The target is ribosome-binding factor A: METKRQQKVARLLQKELAEIFQNETHLTSNQDLITVTQVNISKDLSVVRVFLSIFSTKDKMLTLNLINDKKKEIRFKLGQRIKNQLRAVPELIFYLDDTLDHLENIDNLLKK

The starting binder is a nanobody, numbered sequentially along its chain: EVQLVESGGGLVQPGGSLTLSCAASGSISSMNVMAWYRQAPGKKRELVAGINSGGRTLYMDSVKGRFTISRDNAKNSVYLQMNSLRAEDTAVYYCAAVRVSPKVRLYWGQGTLVTVSS

Modelled complex:
């Protein structure tokens, strides 16, 4: 159950992380599109779970691994963007969100 | 609720060109990704090209250098310029749109047939 403060911080982090992934093309290959689908922040605001939808013609797990290899750089860039809004930059944990893959499969499969 | 309508498909000779259009019933500025997929008979639907709200694009390897995805926010439209068409490009092409807020939604068009044949 998220408080209103957690919700406000989560919306901020989702926006700033989305802009980082949009602007920083070196974080992954140039053949990936990264969308931040959900952000969950801990009650003490120390850890944020970031869910990513990856559009790629290649292996999505390779892209997730590249993002994890650059976690400290991403956290540093996030810190620069939010320094006047939060006292500390949360630790980032990245997850693959396969919701779109499931929706795609249902539409394709489907039923026939 | 958003509807997507593709147009521009048809019969074309190898080496030819087509421009596919996807008109949205609402603003595409709220869509995190716009994409083109295709499905050939007996094959799985595959991602051909995508473009995000910031203009970053991706392409499948076999179409790089031949296809160009673009968007026109004023017309709420997304395009796929297809050049140097090959027989293996024959498929039904689908426009897709993704909006992630307030929840993840995936919208599909009905498709437009592209046939590349001599």
């Amino acid at each position: 159950m998220e408080t209103k403060r957690q919700q406000k911080v989560a919306r901020l982090l989702q926006k700033e992380l989305a802009e980082i992934f949009q602007n920083e093309t070196h974080l992954t290959s140039n053949q990936d599109l990264i969308t931040v689908t959900q952000v969950n922040i801990s009650k003490d605001l120390s850890v944020v779970r970031v869910f990513l939808s990856i559009f790629s013609t290649k292996d999505k797990m390779l892209t997730l691994n590249l993002i994890n290899d650059k976690k400290k750089e991403i956290r540093f860039k996030l810190g620069q963007r939010i320094k006047n809004q939060l006292r500390a930059v949360p630790e980032l944990i990245f997850y693959l969100d396969d919701t779109l893959d499931h929706l795609e499969n249902i539409d394709n499969l489907l039923k026939k | 609720e958003v509807q997507l309508v593709e147009s521009g498909g048809g019969l074309v000779q190898p080496g030819g060109s087509l421009t596919l259009s996807c008109a949205a019933s609402g603003s595409i500025s709220s869509m995190n990704v716009m994409a083109w997929y295709r499905q050939a008979p007996g094959k799985k639907r595959e991602l051909v090209a995508g473009i995000n709200s910031g203009g970053r694009t991706l392409y499948m390897d076999s179409v790089k250098g031949r296809f160009t995805i673009s968007r026109d926010n004023a017309k709420n439209s997304v395009y796929l310029q297809m050049n140097s068409l090959r027989a293996e490009d024959t498929a039904v092409y689908y426009c897709a749109a993704v909006r992630v807020s307030p929840k993840v939604r995936l919208y599909w068009g009905q498709g437009t047939l592209v046939t590349v044949s001599s």

All structures and binding changes here are computed predictions, not measurements.

## Mutant 1: Y59L

The Y59L mutant's affinity is estimated to be higher than that of the starting design. In CDR2, Tyr59 only grazes the target's Gln31 and Thr57, whereas Leu59 makes a backbone hydrogen bond to Gln31. The smaller side chain may let the main chain settle closer, although binder Asp61 loses its salt bridge to target Lys58. This mutant becomes the template, the best design so far and the one on which mutations are made.

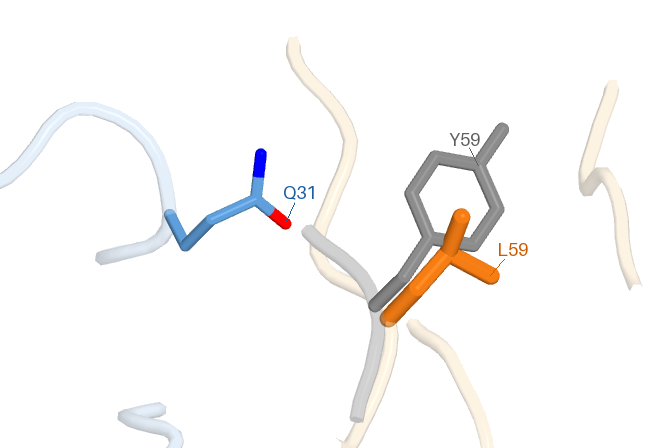
Y59L beside target Gln31, with the old side chain gray, the new one orange and the target blue. These views use one predicted model apiece and draw its polar contacts as dashes; a bond that most other predictions lack is treated as absent in the text.

## Mutant 2: L58I

L58I on the binder brings predicted binding down from the template. Leu58 in CDR2 lies against target Gln31, Leu33, Phe55, Ser56 and Thr57; isoleucine gives up the last two and picks up Asp32. The Asp61 salt bridge returns, but binder Trp108 loses a hydrogen bond to target Asp107. Both side chains are hydrophobic, so the difference probably lies in shape.

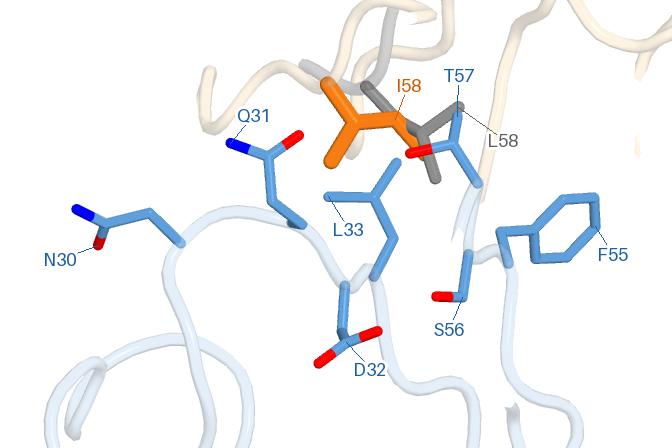
L58I among target Gln31, Asp32, Leu33, Phe55, Ser56 and Thr57.

## Mutant 3: G54Q

With G54Q, the binder is expected to bind far less avidly. Gly54 in CDR2 just brushes target Gln22, and the mutant cannot be placed reliably on the target. Glycine permits unusual backbone angles, which may matter in this template, but there are no new contacts to test that idea against.

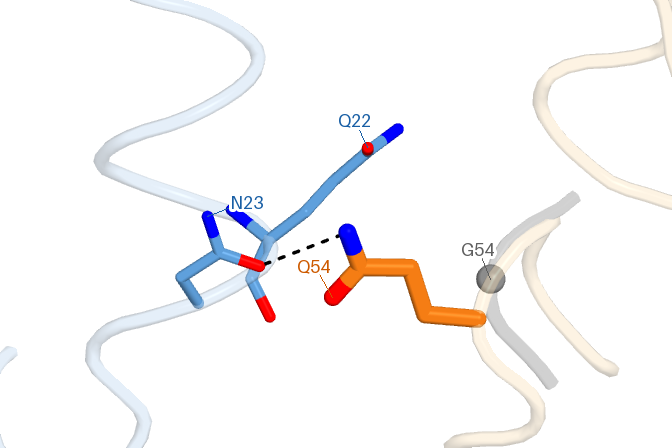
G54Q near target Gln22 and Asn23.

## Mutant 4: V98A

Were the binder to take on V98A, the predicted result would be weaker binding. This CDR3 position still meets target Leu100, but binder Asn32 lets go of target Thr35, and binder Val104 of target Thr37 and Leu100. Valine's extra bulk may help to position the surrounding loops.

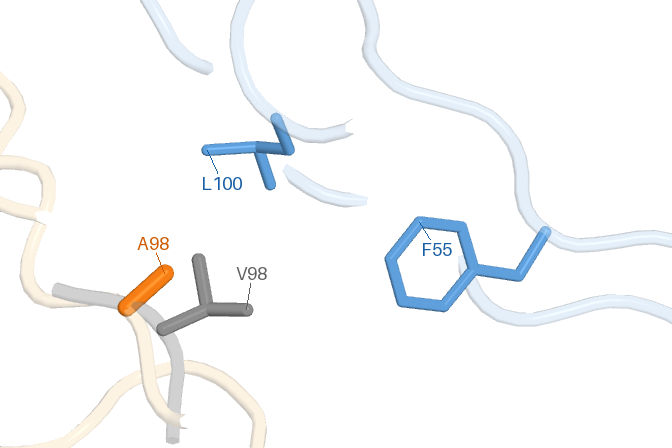
V98A beside target Phe55 and Leu100.

## Mutant 5: N32D, L58N, V98L

Together, N32D, L58N and V98L amount to a predicted setback. In CDR1, Asp32 keeps the contact with target Thr35. Asn58 hydrogen-bonds to the backbone of target Gln31 and Phe55 but no longer packs against Phe55, Ser56 or Thr57, while Leu98 adds target Thr35 and Phe55 to Leu100. The new polar bonds may not repay the lost packing, though no single mutation can be blamed.

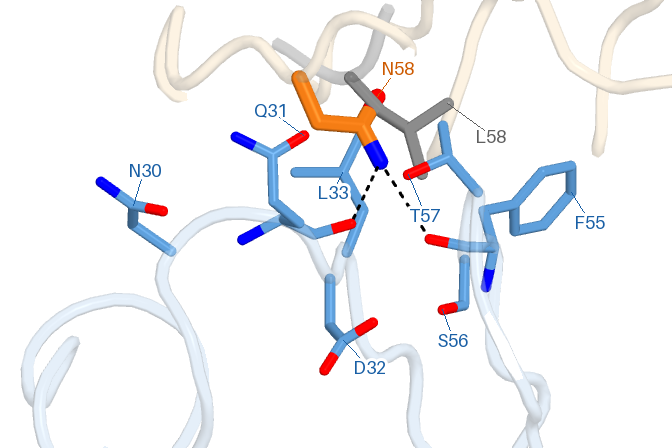
L58N among target Gln31, Leu33 and Phe55.

## Mutant 6: N32L, N52L, L58S

When N32L, N52L and L58S are introduced into the template, modelled binding declines sharply. Beforehand, binder Asn32 rests on target Thr35, Asn52 skims target Leu33, and Leu58 covers the target patch around Phe55. Afterwards no dependable complex emerges, and the mutations' effects cannot be separated.

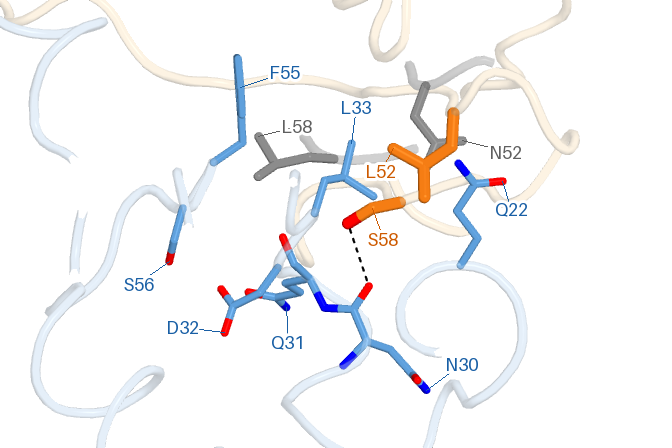
L58S and N52L near target Gln31, Leu33 and Phe55.

## Mutant 7: G54T

The G54T mutant's affinity is estimated to be lower than the template's. Threonine presses against target Gln22, which glycine hardly reaches, and the Asp61 salt bridge reappears, but binder Met60 parts from target Thr57. A local gain can apparently carry a cost elsewhere.

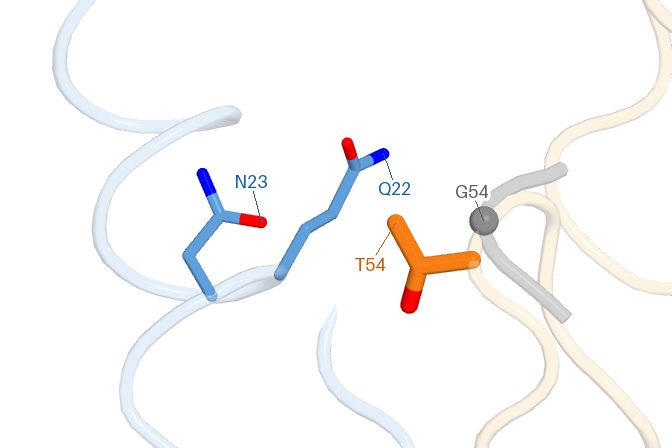
G54T near target Gln22 and Asn23.

## Mutant 8: V104P

V104P on the binder sends predicted binding far below the template's. Val104 in CDR3 nestles against target Thr37, Thr99 and Leu100; proline only brushes Leu100 and Leu103. Binder Tyr37, Leu106 and Trp108 also lose contacts with target Glu104, Leu103 and Asp107, respectively. Proline's ring restricts the backbone and probably distorts the loop.

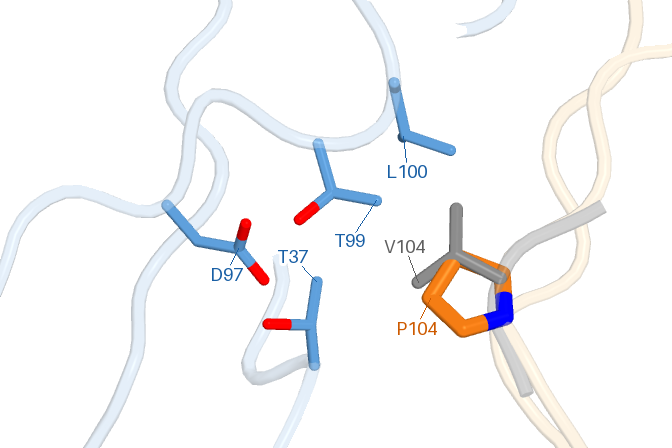
V104P beside target Thr37, Thr99 and Leu100.

## Mutant 9: V98K

With V98K, the binder is predicted to hold the target much less tightly. Val98 sits against target Leu100, whereas the lysine mutant has no credible bound arrangement. A positive charge may be hard to accommodate beside this hydrophobic surface.

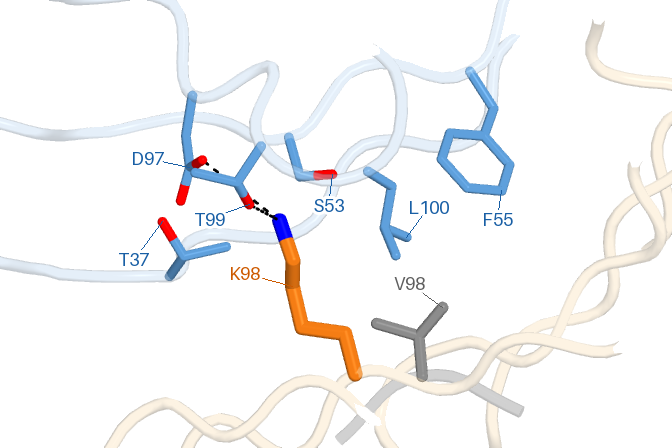
V98K near target Ser53, Phe55 and Leu100.

## Mutant 10: N52F

Were the binder to take on N52F, a large loss of binding would be expected. Asn52 in CDR2 lightly touches target Leu33, and with phenylalanine the modelled complex becomes unreliable. A light contact need not mean that there is room for an aromatic ring.

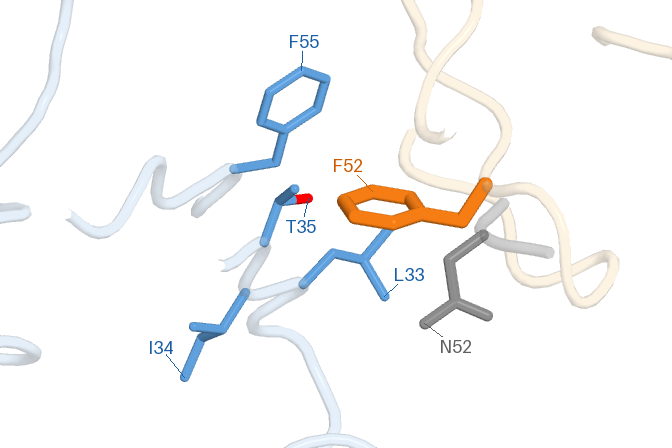
N52F near target Leu33, Thr35 and Phe55.

## Mutant 11: L58I, L59F, V98E

The combination of L58I, L59F and V98E is a predicted improvement. Ile58 again trades target Ser56 and Thr57 for Asp32, and Phe59 loses the backbone bond to target Gln31. Glu98 leaves target Leu100 to lie against Thr35 and Phe55, hydrogen-bonding to target Thr35 and Ser53. Binder Asn32 also gains a hydrogen bond to Thr35, while Tyr37, Leu106 and Trp108 lose contacts near the target's C-terminus.

A carboxylate suits the hydroxyls of serine and threonine, making Glu98 a plausible contributor, but its share is not isolated. All three mutations enter the template, including L58I, which was unfavorable alone.

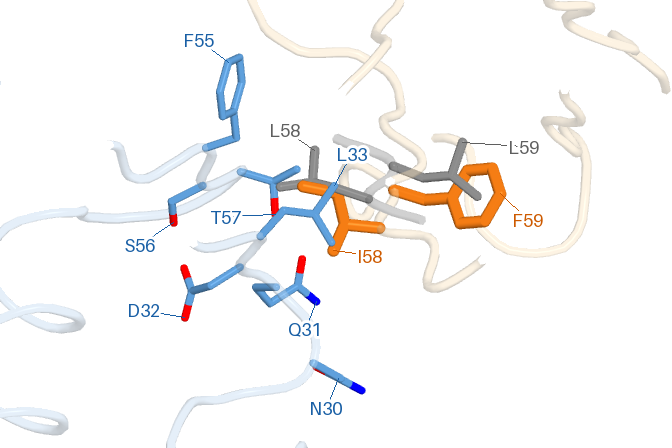
L58I and L59F among target Gln31, Asp32, Leu33, Phe55 and Thr57.

## Mutant 12: R56G

When R56G is introduced into the new template, computed binding falls steeply. Arg56 in CDR2 leans on target Thr25 and Leu33 and hydrogen-bonds to the backbone of target Ser29 and Asp32. Glycine scarcely reaches target Gln22 and Leu33; the binder shifts, and its Glu98 loses target Thr35. Arginine's long stem and hydrogen-donating tip appear to anchor the loop.

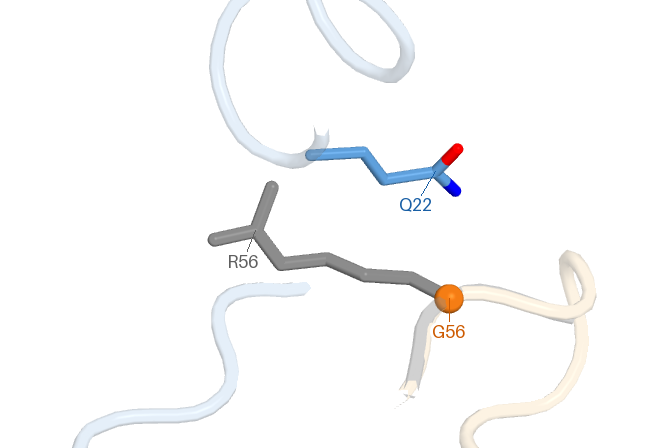
R56G near target Gln22, with the old binder laid onto the new pose.

## Mutant 13: E98K

The E98K mutant's affinity is estimated to be far below the template's. Glu98 hydrogen-bonds to target Thr35 and Ser53, whereas lysine again yields no trustworthy complex. Its amino group reverses the charge and cannot accept hydrogen bonds, which probably suits this site poorly.

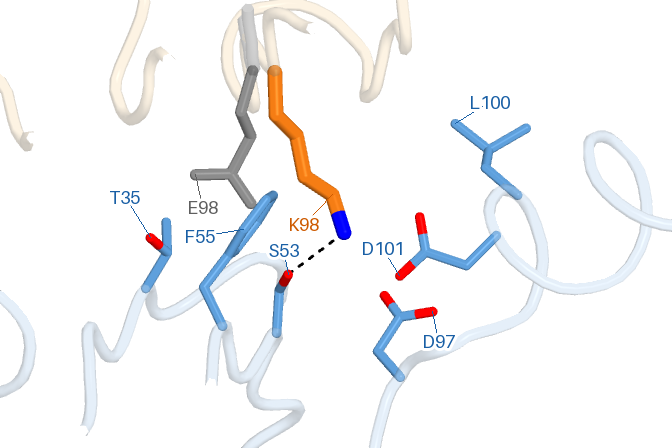
E98K near target Thr35, Ser53 and Phe55.

## Mutant 14: V33I, E98R, R105K

V33I, E98R and R105K on the binder bring predicted binding down. Ile33 in CDR1 retains target Leu33 and Phe55, and Lys105 in CDR3, like arginine, only skims target Leu100. Arg98 exchanges the bonds to target Thr35 and Ser53 for salt bridges with target Asp101 and Glu104, while binder Asn32, Leu47 and Met60 lose contacts. Those bridges may explain why this mutant suffers less than E98K, although the accompanying mutations cloud the comparison.

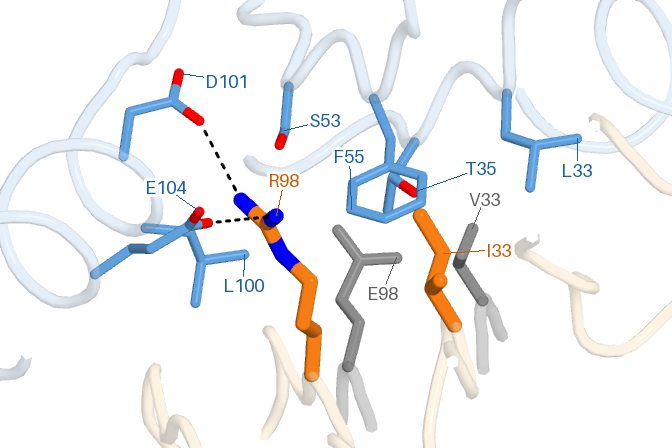
E98R and V33I among target Leu33, Phe55, Asp101 and Glu104.

## Mutant 15: S53N, E98K, R105K

With S53N, E98K and R105K, the binder is expected to bind far more weakly. In the template, binder Ser53 in CDR2 has no lasting target contact and Arg105 only a marginal one, while Glu98 bonds to the target's strands. The mutant finds no convincing placement, which E98K alone is enough to cause.

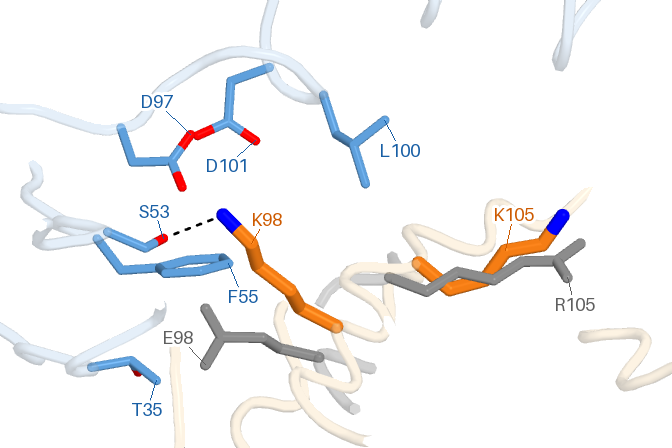
E98K and R105K near target Thr35, Ser53 and Leu100.

## Mutant 16: L106W

Were the binder to take on L106W, the modelled result would be a large loss of binding. Leu106 in CDR3 contacts target Phe55 and Leu100; tryptophan keeps both and adds Thr99. Binder Val104 loses Leu100, and Arg56 switches a backbone bond from target Ser29 to Asn30. The ring may crowd its neighbors, but these changes hardly explain so large a drop.

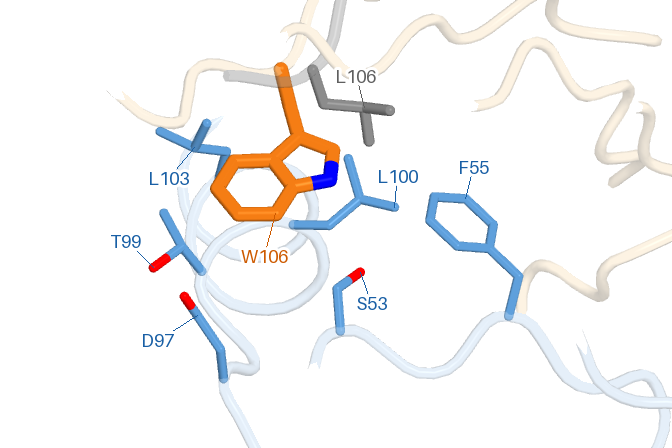
L106W beside target Phe55, Thr99 and Leu100.

## Mutant 17: G50Y

G50Y is a major predicted setback. Gly50 in CDR2 has only glancing contact with target Leu33, and the tyrosine mutant gives no well-defined complex. There is probably too little space here for a large ring.

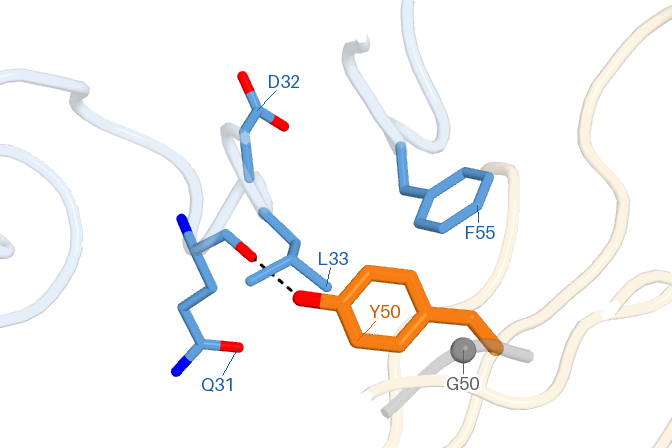
G50Y near target Leu33 and Phe55.

## Mutant 18: G54Q

When G54Q is introduced into the current template, predicted binding improves. Gln54, like glycine, only grazes target Gln22. Binder Ile58 gains target Thr57 and Val104 gains target Asp97, while Arg56 loses its bond to target Ser29 and Glu98 its hold on target Thr35. These exchanges do not clearly explain the gain. The same mutation was strongly unfavorable in mutant 3, so its effect depends on the surrounding sequence. G54Q joins the template.

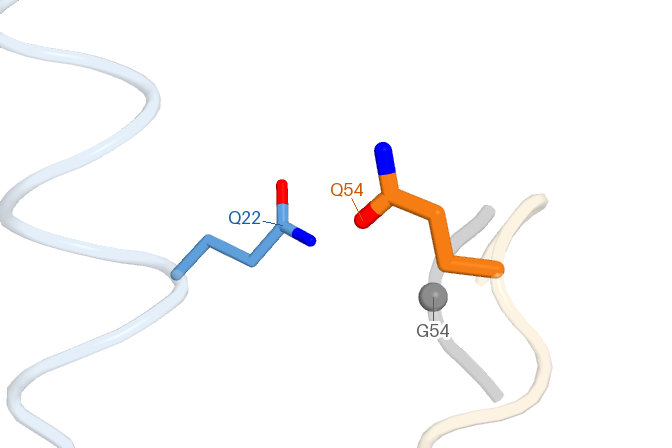
G54Q beside target Gln22.

## Mutant 19: E98F

The E98F mutant's affinity is estimated to be lower than the template's. Phenylalanine spreads over target Thr35, Thr37, Ser53, Phe55 and Leu100 but cannot make glutamate's hydrogen bond to Ser53. The binder shifts, losing hydrogen bonds from Asn32 to target Thr35 and from Asp61 to target Gln31. Broader packing seemingly fails to replace these polar contacts.

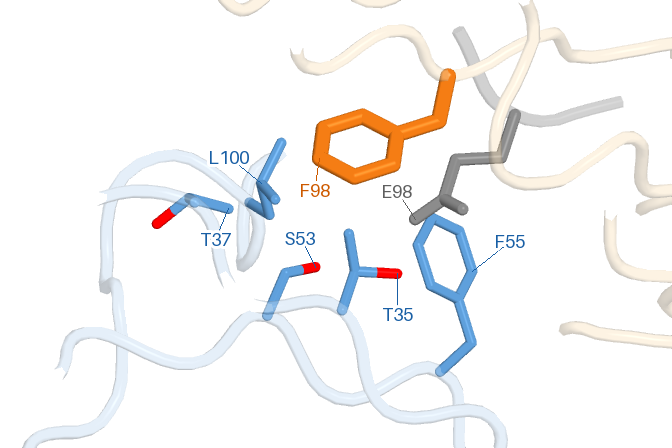
E98F among target Thr35, Thr37, Ser53, Phe55 and Leu100.

## What the target favors

The best design is mutant 18, which carries G54Q, L58I, Y59F and V98E relative to the start: EVQLVESGGGLVQPGGSLTLSCAASGSISSMNVMAWYRQAPGKKRELVAGINSQGRTIFMDSVKGRFTISRDNAKNSVYLQMNSLRAEDTAVYYCAAERVSPKVRLYWGQGTLVTVSS

Its interface is confidently modelled, and it is predicted to bind far better than the starting nanobody.

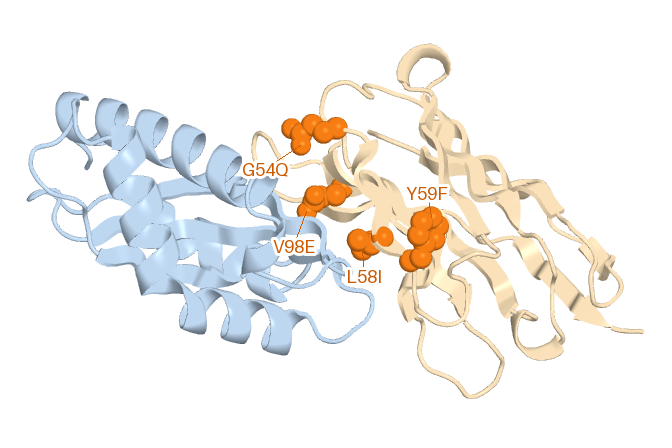
The final complex, with the target pale blue, the binder pale orange and the side chains that differ from the start as orange spheres.

The predictions favor medium-sized hydrophobic side chains over the target's Leu33 and Phe55 patch, supplied by binder Val33, Leu47, Ile58 and Leu106, with Val100 and Val104 against target Thr37. Around these they favor specific polar partners: Arg56 for the backbone of target Asp32, Asn32 for target Thr35, Glu98 for target Ser53, and Asp61 for target Gln31 and Lys58.

On the binder, they disfavor the aromatic rings tried at positions 50, 52, 98 and 106, lysine at 98, glycine at 56 and proline at 104. Glutamine at 54 is favored only in the template carrying Ile58, Phe59 and Glu98, so a rejected mutation can be worth retesting once the interface around it has changed.